# Antibody substitutions against NAD(P)H-dependent oxidoreductase subunit E

The target is NAD(P)H-dependent oxidoreductase subunit E from Pseudomonadota.

Target sequence: MSDIAKPTMAAYDRYVLVCAGKNCTHHGEGPALYEELKTKLKQLGLTEGKIVIKRGKVHCFGVCTAGPLLCVQPDGVWYYAVDSERLDKIIDMHLIGGQPVTEWVFHQGPRCHA

Starting antibody Fv, numbered sequentially along each chain: VH: QVQLQESGPGLVKPSETLSLTCTVSGFKYPAGFKHWVRQAPGKGLEWLGVIHIYVPPQYNTPFTSRLTISVDTSKNQFSLKLSSVTAADTAVYYCARQELGALEHWGQGTLVTVSS VL: EIVLTQSPDFQSVTPKEKVTITCRASQSVSDKLHWYQQKPDQSPKLLIKHASTLESGIPSRFSGSGSGTDFTLTINSLEAEDAATYYCQQYYSYPYTFGQGTKLEIK

The two are predicted to dock like this:
Amino acid sequence: MSDIAKPTMAAYDRYVLVCAGKNCTHHGEGPALYEELKTKLKQLGLTEGKIVIKRGKVHCFGVCTAGPLLCVQPDGVWYYAVDSERLDKIIDMHLIGGQPVTEWVFHQGPRCHA
Amino acid sequence: QVQLQESGPGLVKPSETLSLTCTVSGFKYPAGFKHWVRQAPGKGLEWLGVIHIYVPPQYNTPFTSRLTISVDTSKNQFSLKLSSVTAADTAVYYCARQELGALEHWGQGTLVTVSS
Amino acid sequence: EIVLTQSPDFQSVTPKEKVTITCRASQSVSDKLHWYQQKPDQSPKLLIKHASTLESGIPSRFSGSGSGTDFTLTINSLEAEDAATYYCQQYYSYPYTFGQGTKLEIK
């Protein structure tokens, strides 16, 4: 009775989203960060194998300031002002190591527990 | 395949400094959280500390005055120095590498005996 | 410092039986707890991460549960090669700590 086969998804450990919209940054820093993330994950062997990190870009997170913005799911960890150096640290410490870089986190969870 | 190997002297005299090196191979990304863990004969596991190139090392409380962990990225190595050793420091010493919050990769361990 | 207390310290077990090992933390560690297996003269081996996630390559007879302060490692239908010492480890905060260990032997 199903007209469309349900797709399958290979296992993955984390999903990273980058805001690529014009309101978070003013000089293309968001889109540039996304392309840098994509390239680095592939070069580090993090798109397949033992540690698998998926990535995507969005037009807007609804937080239109202090970009580039990046979040890591399912952790619910949100980073601000992510440049190339901060991206490297996030990849190594958080995505590979499992330790968020708390200095640059502006929000965690769906609800903040002040 | 990621491999870790401890190396260093197996015998150290009391009051001297225990010095070990862990060599990491088989991984494309040489950074990462790197740990030392020890196990006295017949006893449980004891976490000693961790190092990462981006942050200062963290040490277990009893060792803060005697323990130094360092990294040499040019050789893919990290090291442990424990000063002023006594017989209580006799143990198998393991190095380990963290992935996704867990100590995923362990060396085979090296026994260090502190004896006169 | 967060103290992890395992129970029992030692258990002699018949093959095919279910074994339950507990780990109690002195304060909440959320789900930031791992389980390791160590056989004689071998390095520890990761079994369960994040309280309940089975590590790749580990037999499905192993499972973990719990959060907060009370955690359980379960071995359904024990096999002879499961004779080992089992450690819980918290990574909620530094210093990281291990439980004292639970030794399982085969009757």
């Amino acid at each position: 009775m199903s007209d469309i086969a349900k797709p399958t998804m290979a296992a993955y450990d984390r999903y990273v989203l980058v805001c690529a919209g014009k309101n978070c940054t003013h000089h293309g820093e968001g889109p540039a960060l996304y392309e840098e993330l994509k390239t680095k994950l592939k070069q580090l062997g993090l798109t397949e194998g033992k540690i698998v990190i998926k990535r995507g870009k969005v037009h807007c997170f609804g937080v239109c300031t202090a970009g580039p913005l990046l979040c890591v799911q399912p952790d619910g960890v949100w980073y601000y002002a992510v440049d190339s150096e901060r991206l490297d640290k996030i990849i190594d410490m958080h995505l590979i190591g499992g330790q968020p870089v708390t200095e640059w986190v502006f929000h965690q969870g769906p609800r903040c527990h002040a | 395949q990621v491999q870790l190997q401890e190396s260093g002297p197996g015998l150290v005299k009391p009051s001297e400094t225990l010095s070990l090196t862990c060599t990491v191979s088989g991984f494309k990304y040489p950074a990462g959280f790197k740990h030392w863990v020890r196990q006295a004969p017949g006893k449980g596991l004891e976490w000693l500390g961790v190092i990462h190139i981006y942050v200062p090392p963290q040490y277990n409380t009893p060792f803060t005055s005697r323990l130094t962990i360092s990294v040499d990225t040019s050789k893919n190595q990290f090291s442990l120095k424990l000063s002023s050793v006594t017989a209580a420091d006799t143990a198998v010493y393991y190095c380990a590498r963290q992935e996704l919050g867990a100590l995923e990769h362990w060396g085979q361990g090296t026994l260090v005996t502190v004896s006169s | 410092e967060i103290v992890l207390t395992q129970s029992p310290d030692f258990q002699s077990v018949t093959p095919k039986e279910k074994v339950t090992i507990t780990c109690r933390a002195s304060q909440s560690v959320s789900d930031k707890l791992h389980w390791y297996q160590q056989k004689p003269d071998q390095s520890p081996k990761l079994l369960i991460k994040h309280a309940s996630t089975l590590e790749s390559g580990i037999p499905s007879r192993f499972s973990g549960s719990g959060s907060g302060t009370d955690f359980t490692l379960t071995i359904n239908s024990l096999e002879a090669e499961d004779a080992a010492t089992y450690y819980c480890q918290q990574y909620y905060s530094y210093p990281y700590t291990f439980g004292q260990g639970t030794k399982l032997e085969i009757k």

All structures and outcomes here come from computational prediction and scoring of the interface, not from measurement.

## 1. VH position 52

VH His52 hydrogen-bonds to target Asp92 and rests against it and Met93. What does p.His52Arg do?

The modelled interface deteriorates sharply, and the antibody can no longer be placed reliably. Arginine complements aspartate in charge, but is probably too long for this space.

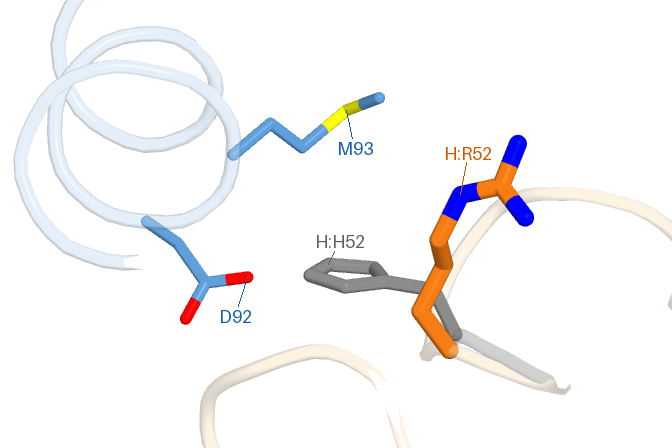
VH p.His52Arg on the parent's pose, with the old side chain gray, the new one orange, and target Asp92 and Met93 blue. Only one of the repeated predictions is pictured each time, with dashes for its possible hydrogen bonds; the discussion ignores those that don't recur across predictions.

## 2. VH positions 98, 101 and 104

VH Gln98 and Gly101 hydrogen-bond to the backbone of target Gly97, while VH Glu104 forms a salt bridge with target Lys50. How do p.Gln98Thr, p.Gly101Leu and p.Glu104Asp fare together?

This candidate is far inferior by the score, with no dependable binding geometry. Shorter side chains may miss their partners, and leucine may crowd the loop, but these effects cannot be separated.

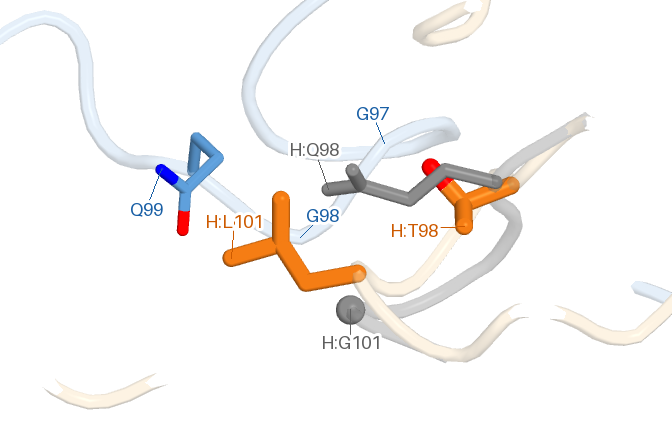
VH p.Gln98Thr and p.Gly101Leu on the parent's pose, beside target Gly97, Gly98 and Gln99.

## 3. VH position 99

VH Glu99 makes a salt bridge with target Lys50 and touches Ile51. What follows from p.Glu99Tyr?

The modelled interface deteriorates greatly, leaving the pose uncertain. Losing the negative charge beside the lysine is a likely cause, as is the ring's bulk.

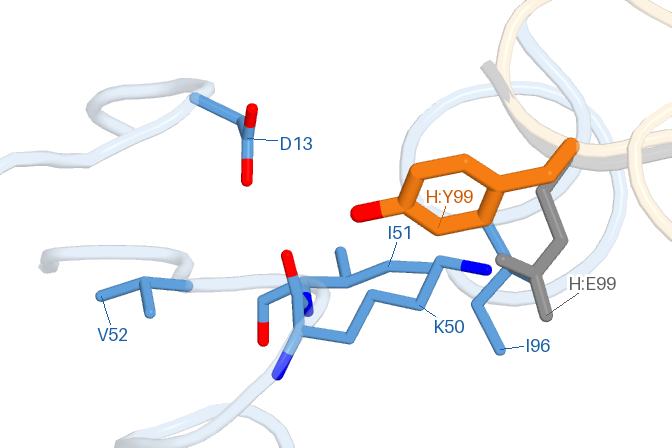
VH p.Glu99Tyr overlaid on the parent's pose, near target Lys50 and Ile51.

## 4. VH positions 54 and 101

VH Tyr54 lies against target Lys89, Asp92 and Met93, and VH Gly101 bonds to target Gly97. What happens with p.Tyr54Lys and p.Gly101Ala?

By the score, the pair is much inferior, and no trustworthy pose emerges. The new lysine might repel target Lys89, or alanine's methyl group might obstruct the close approach of the backbones.

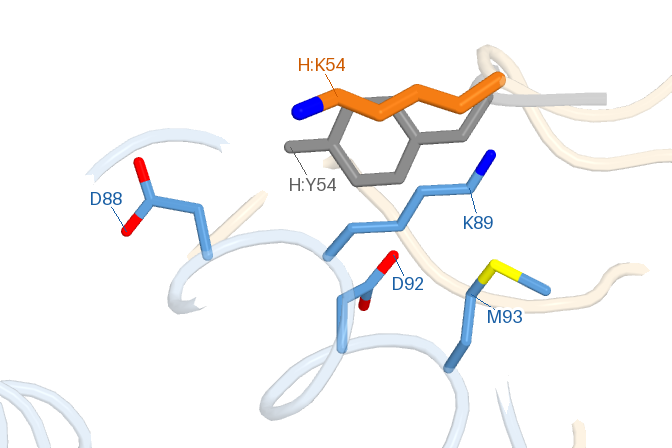
VH p.Tyr54Lys with target Asp88, Lys89, Asp92 and Met93.

## 5. VH positions 100 and 104

VH Leu100 touches target Asp13 and Ile51 and shares a backbone hydrogen bond with Ile96. VH Glu104 pairs with target Lys50. Where do p.Leu100Phe and p.Glu104Ala lead?

The modelled interface deteriorates severely, and its contacts cannot be read with confidence. The ring may fit poorly, although a salt-bridging side chain disappears at the same time.

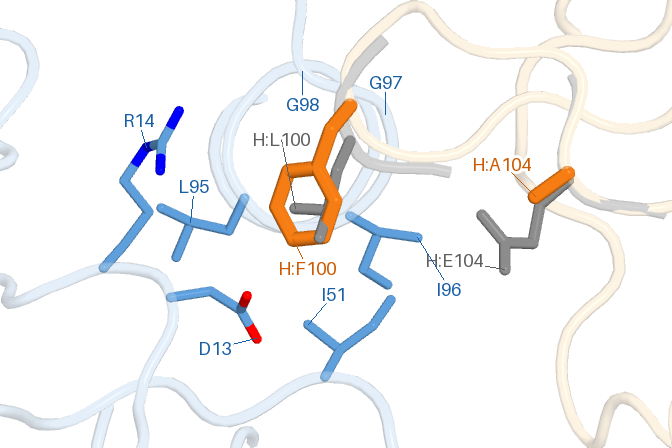
VH p.Leu100Phe and p.Glu104Ala on the parent's pose, with target Asp13, Ile51 and Ile96.

## 6. VH position 29

VH Tyr29 leans on target Leu44, Asp92 and Ile96. Does p.Tyr29Glu make a difference?

The candidate is about level by the score, so the parent sequence stays. Glutamate keeps only the contact with target Ile96, suggesting that the ring contributes little in this setting.

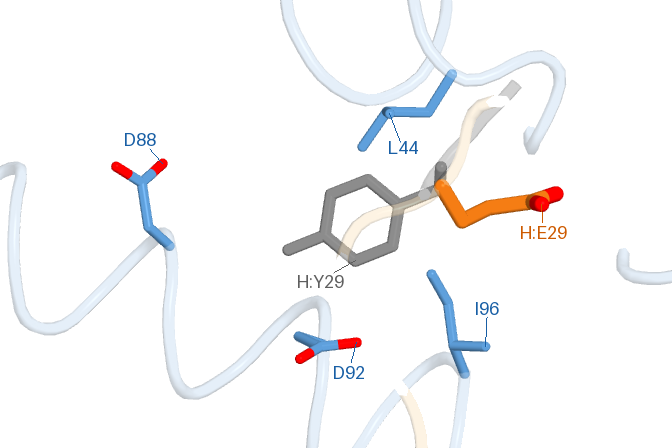
VH p.Tyr29Glu with target Leu44, Asp92 and Ile96.

## 7. VH position 29 again

What if p.Tyr29Trp offers those same three target residues a larger ring?

The modelled interface holds roughly steady, and tyrosine is retained. Tryptophan touches target Leu44 and Ile96 but not Asp92. This position apparently accepts very different side chains.

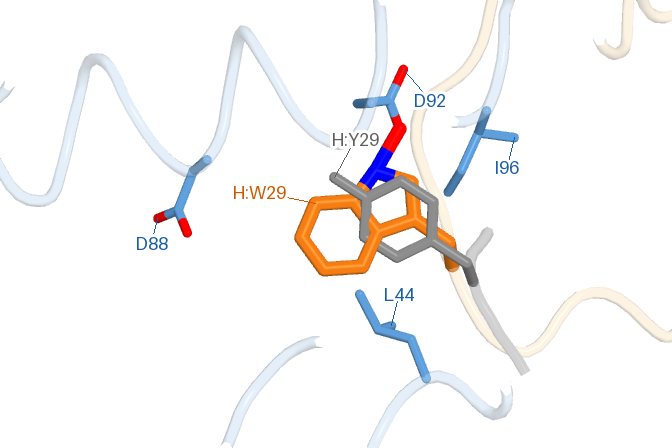
VH p.Tyr29Trp with target Leu44, Asp92 and Ile96.

## 8. VH position 52 again

VH His52 still bonds to target Asp92 and contacts Met93. How does p.His52Asn compare?

The modelled interface improves, and this candidate becomes the parent sequence. Asparagine keeps the hydrogen bond without histidine's packing, while VH Tyr54 trades its contact with target Met93 for one with Asp88. Taken with the arginine result, this suggests that a compact polar group suits the space.

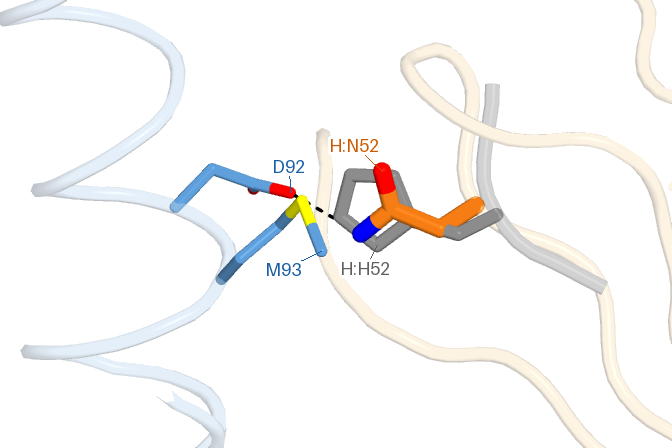
VH p.His52Asn beside target Asp92 and Met93.

## 9. VH positions 52, 100 and 104

VH Asn52 bonds to target Asp92, VH Leu100 meets target Asp13, Ile51 and Ile96, and VH Glu104 pairs with target Lys50. What comes of combining p.Asn52His, p.Leu100Tyr and p.Glu104Ala?

The result is far inferior by the score and lacks a reliable pose. It undoes the previous gain and again puts a ring at VH position 100, but no single cause is isolated.

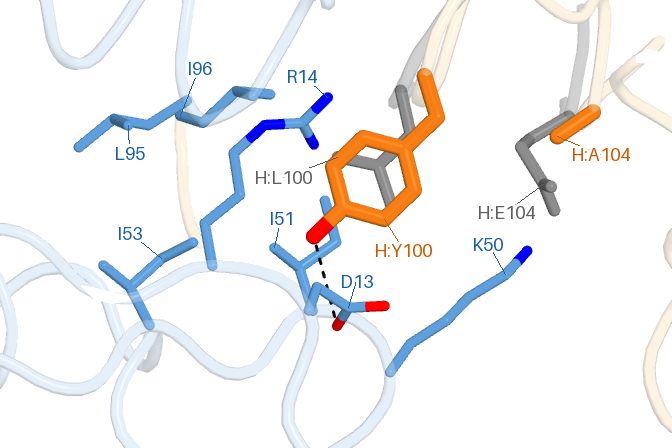
VH p.Leu100Tyr and p.Glu104Ala with target Asp13, Lys50, Ile51 and Ile96.

## 10. VH position 98

VH Gln98 donates a hydrogen bond to the backbone of target Gly97. What is the effect of p.Gln98Met?

The modelled interface deteriorates. Methionine settles against target Gln99, and VH Tyr29 loses contact with target Ile96. Although similar in size to glutamine, methionine cannot donate that bond, which probably explains the cost.

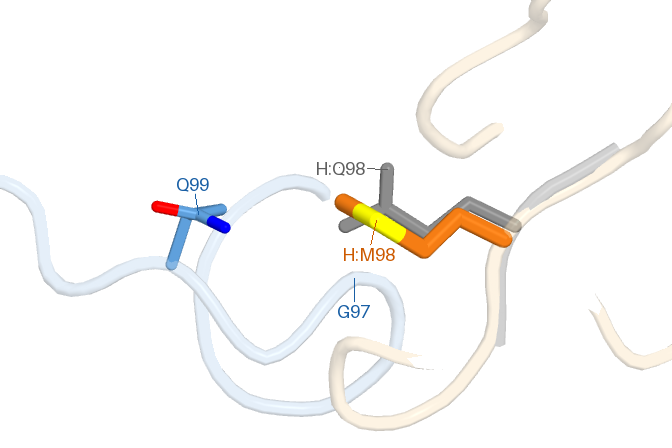
VH p.Gln98Met beside target Gly97 and Gln99.

## 11. VH positions 55 and 104

VH Val55 touches target Met93, and VH Glu104 bridges to target Lys50. How do p.Val55Glu and p.Glu104Ala perform?

Superior by the score, this candidate becomes the parent sequence. VH Glu55 still meets target Met93, while VH Ala104 only grazes target Lys50. VH Tyr54 shifts from target Asp88 back to Met93 and gains a hydrogen bond to Asp92, as VH Gly32 and Asn52 lose theirs.

Neither substitution can take sole credit. Still, the VH Glu104 salt bridge looks dispensable, which casts suspicion on the rings at position 100 in candidates 5 and 9.

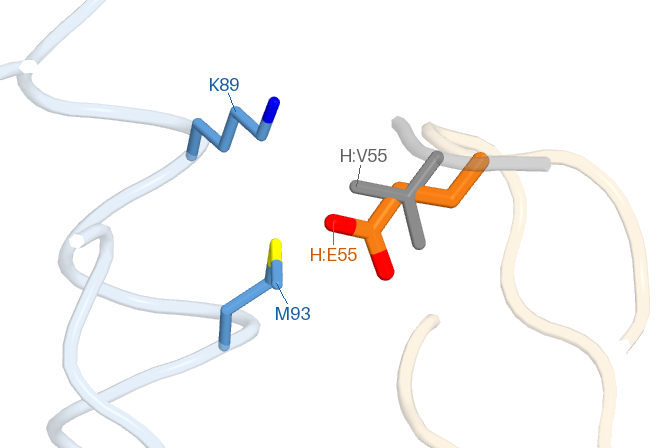
VH p.Val55Glu with target Lys89 and Met93.

## 12. VH positions 53 and 55, VL position 91

VH Ile53 and VL Tyr91 have no lasting target contact, while VH Glu55 touches target Met93. What do VH p.Ile53Lys, VH p.Glu55Val and VL p.Tyr91Thr do together?

The modelled interface improves greatly, and all three enter the parent sequence. VH Lys53 just brushes target Asp92, VH Val55 keeps the contact with target Met93, and VL Thr91 makes no persistent contact. Target Asp92 gains hydrogen bonds with VH Tyr29, which also packs against it, and the VH Gly32 backbone, but loses its bond with VH Tyr54. VH Phe33 loses touch with target Gly97.

The benefit may come from loop repositioning or a more positive charge near target Asp92. The substituted residues' own contacts do not explain it.

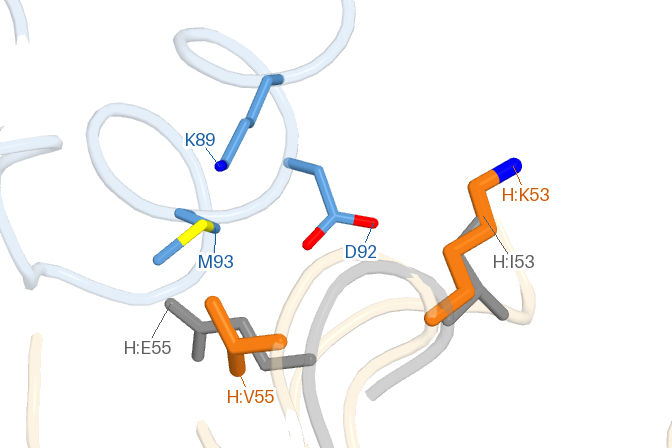
VH p.Ile53Lys and p.Glu55Val with target Lys89, Asp92 and Met93.

## 13. VH positions 98 and 101

VH Gln98 and Gly101 both bond to the backbone of target Gly97. What changes with p.Gln98Leu and p.Gly101Val?

The modelled interface deteriorates steeply. Leucine merely rests on target Gly97, valine finds no stable partner, and VH Tyr29 lets go of target Asp92. New contacts elsewhere, including VH Phe27 with target Leu44, do not compensate. Losing both bonds to target Gly97 is the likeliest reason.

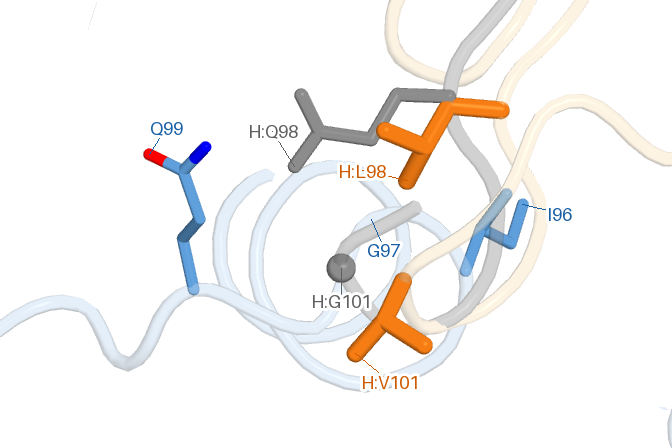
VH p.Gln98Leu and p.Gly101Val with target Ile96, Gly97 and Gln99.

## 14. VH position 100

VH Leu100 sits against target Asp13 and Ile51, its backbone bonded to Ile96. How does p.Leu100Arg fare?

It is far inferior by the score. Arginine forms a salt bridge with target Asp13 and backbone bonds with Ile96 and Gly97, yet loses the Ile51 contact. A snug aliphatic fit seems to matter more here than extra polar bonds, consistent with the candidates carrying rings at this position.

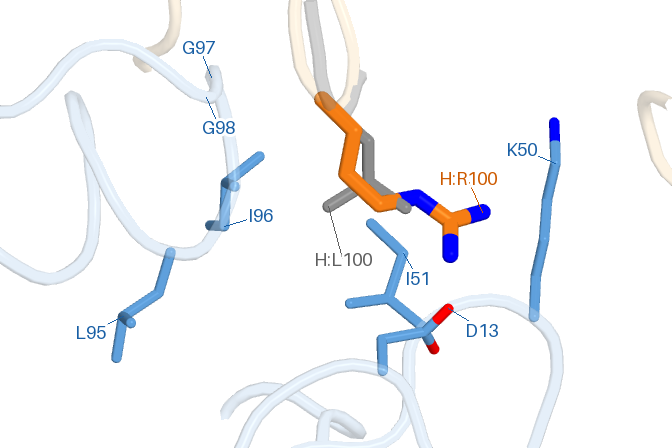
VH p.Leu100Arg with target Asp13, Ile51, Ile96 and Gly97.

## 15. VH position 54, VL position 55

VH Tyr54 lies on target Lys89 and Asp92, and VL Glu55 forms a salt bridge with target Lys50. What results from VH p.Tyr54Ser with VL p.Glu55Arg?

The modelled interface deteriorates heavily, with no convincing pose, and the parent sequence stands. Serine offers little packing surface, and arginine may repel target Lys50. Either could be responsible.

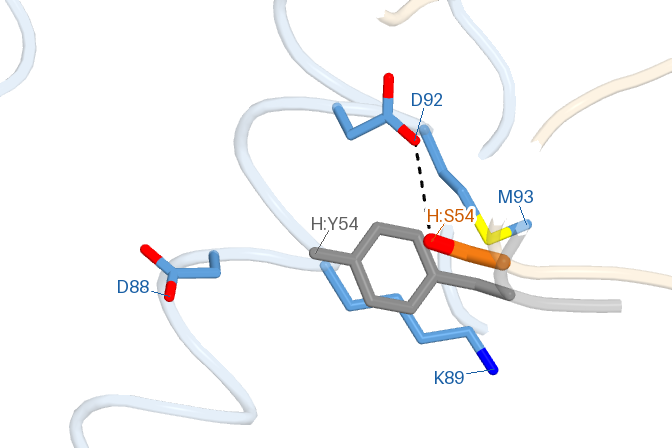
VH p.Tyr54Ser with target Asp88, Lys89, Asp92 and Met93.

## What the predictions favor

Candidate 12 is the best overall, far superior to the start by the score. It carries VH p.His52Asn, p.Ile53Lys and p.Glu104Ala, plus VL p.Tyr91Thr.

Final sequence: VH: QVQLQESGPGLVKPSETLSLTCTVSGFKYPAGFKHWVRQAPGKGLEWLGVINKYVPPQYNTPFTSRLTISVDTSKNQFSLKLSSVTAADTAVYYCARQELGALAHWGQGTLVTVSS VL: EIVLTQSPDFQSVTPKEKVTITCRASQSVSDKLHWYQQKPDQSPKLLIKHASTLESGIPSRFSGSGSGTDFTLTINSLEAEDAATYYCQQTYSYPYTFGQGTKLEIK

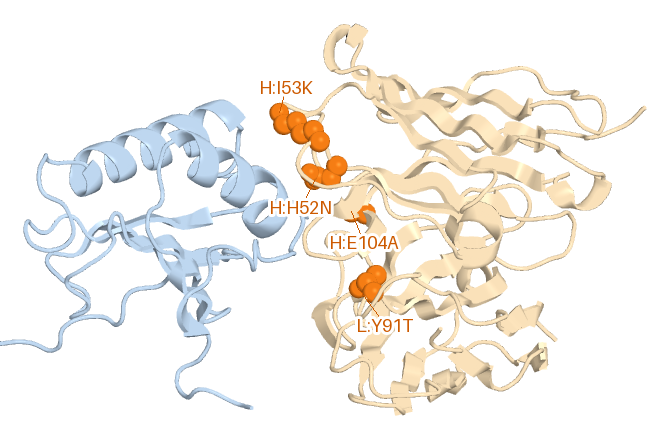
The final complex, with the target pale blue, the binder pale orange and side chains that differ from the start as orange spheres.

In the third VH binding loop, the predictions favor a hydrogen-bond donor, Gln98, for the backbone of target Gly97; an acid, Glu99, for target Lys50; and an aliphatic residue, Leu100, for target Ile51. VH Gly101, VH Tyr54 and VL Glu55 also appear worth keeping, although they are changed only in combinations.

Along the target helix bearing Asp92 and Met93, the models prefer compact, polar VH Asn52. VH Lys53, VH Val55 and VL Thr91 are favored as a set. VH position 29 is tolerant in the starting design, and VH position 104 need not be acidic.

For predicted binding, the things to avoid are arginine at VH position 52 or 100, rings at VH position 99 and probably 100, and substitutions that give up the hydrogen bonds to target Gly97.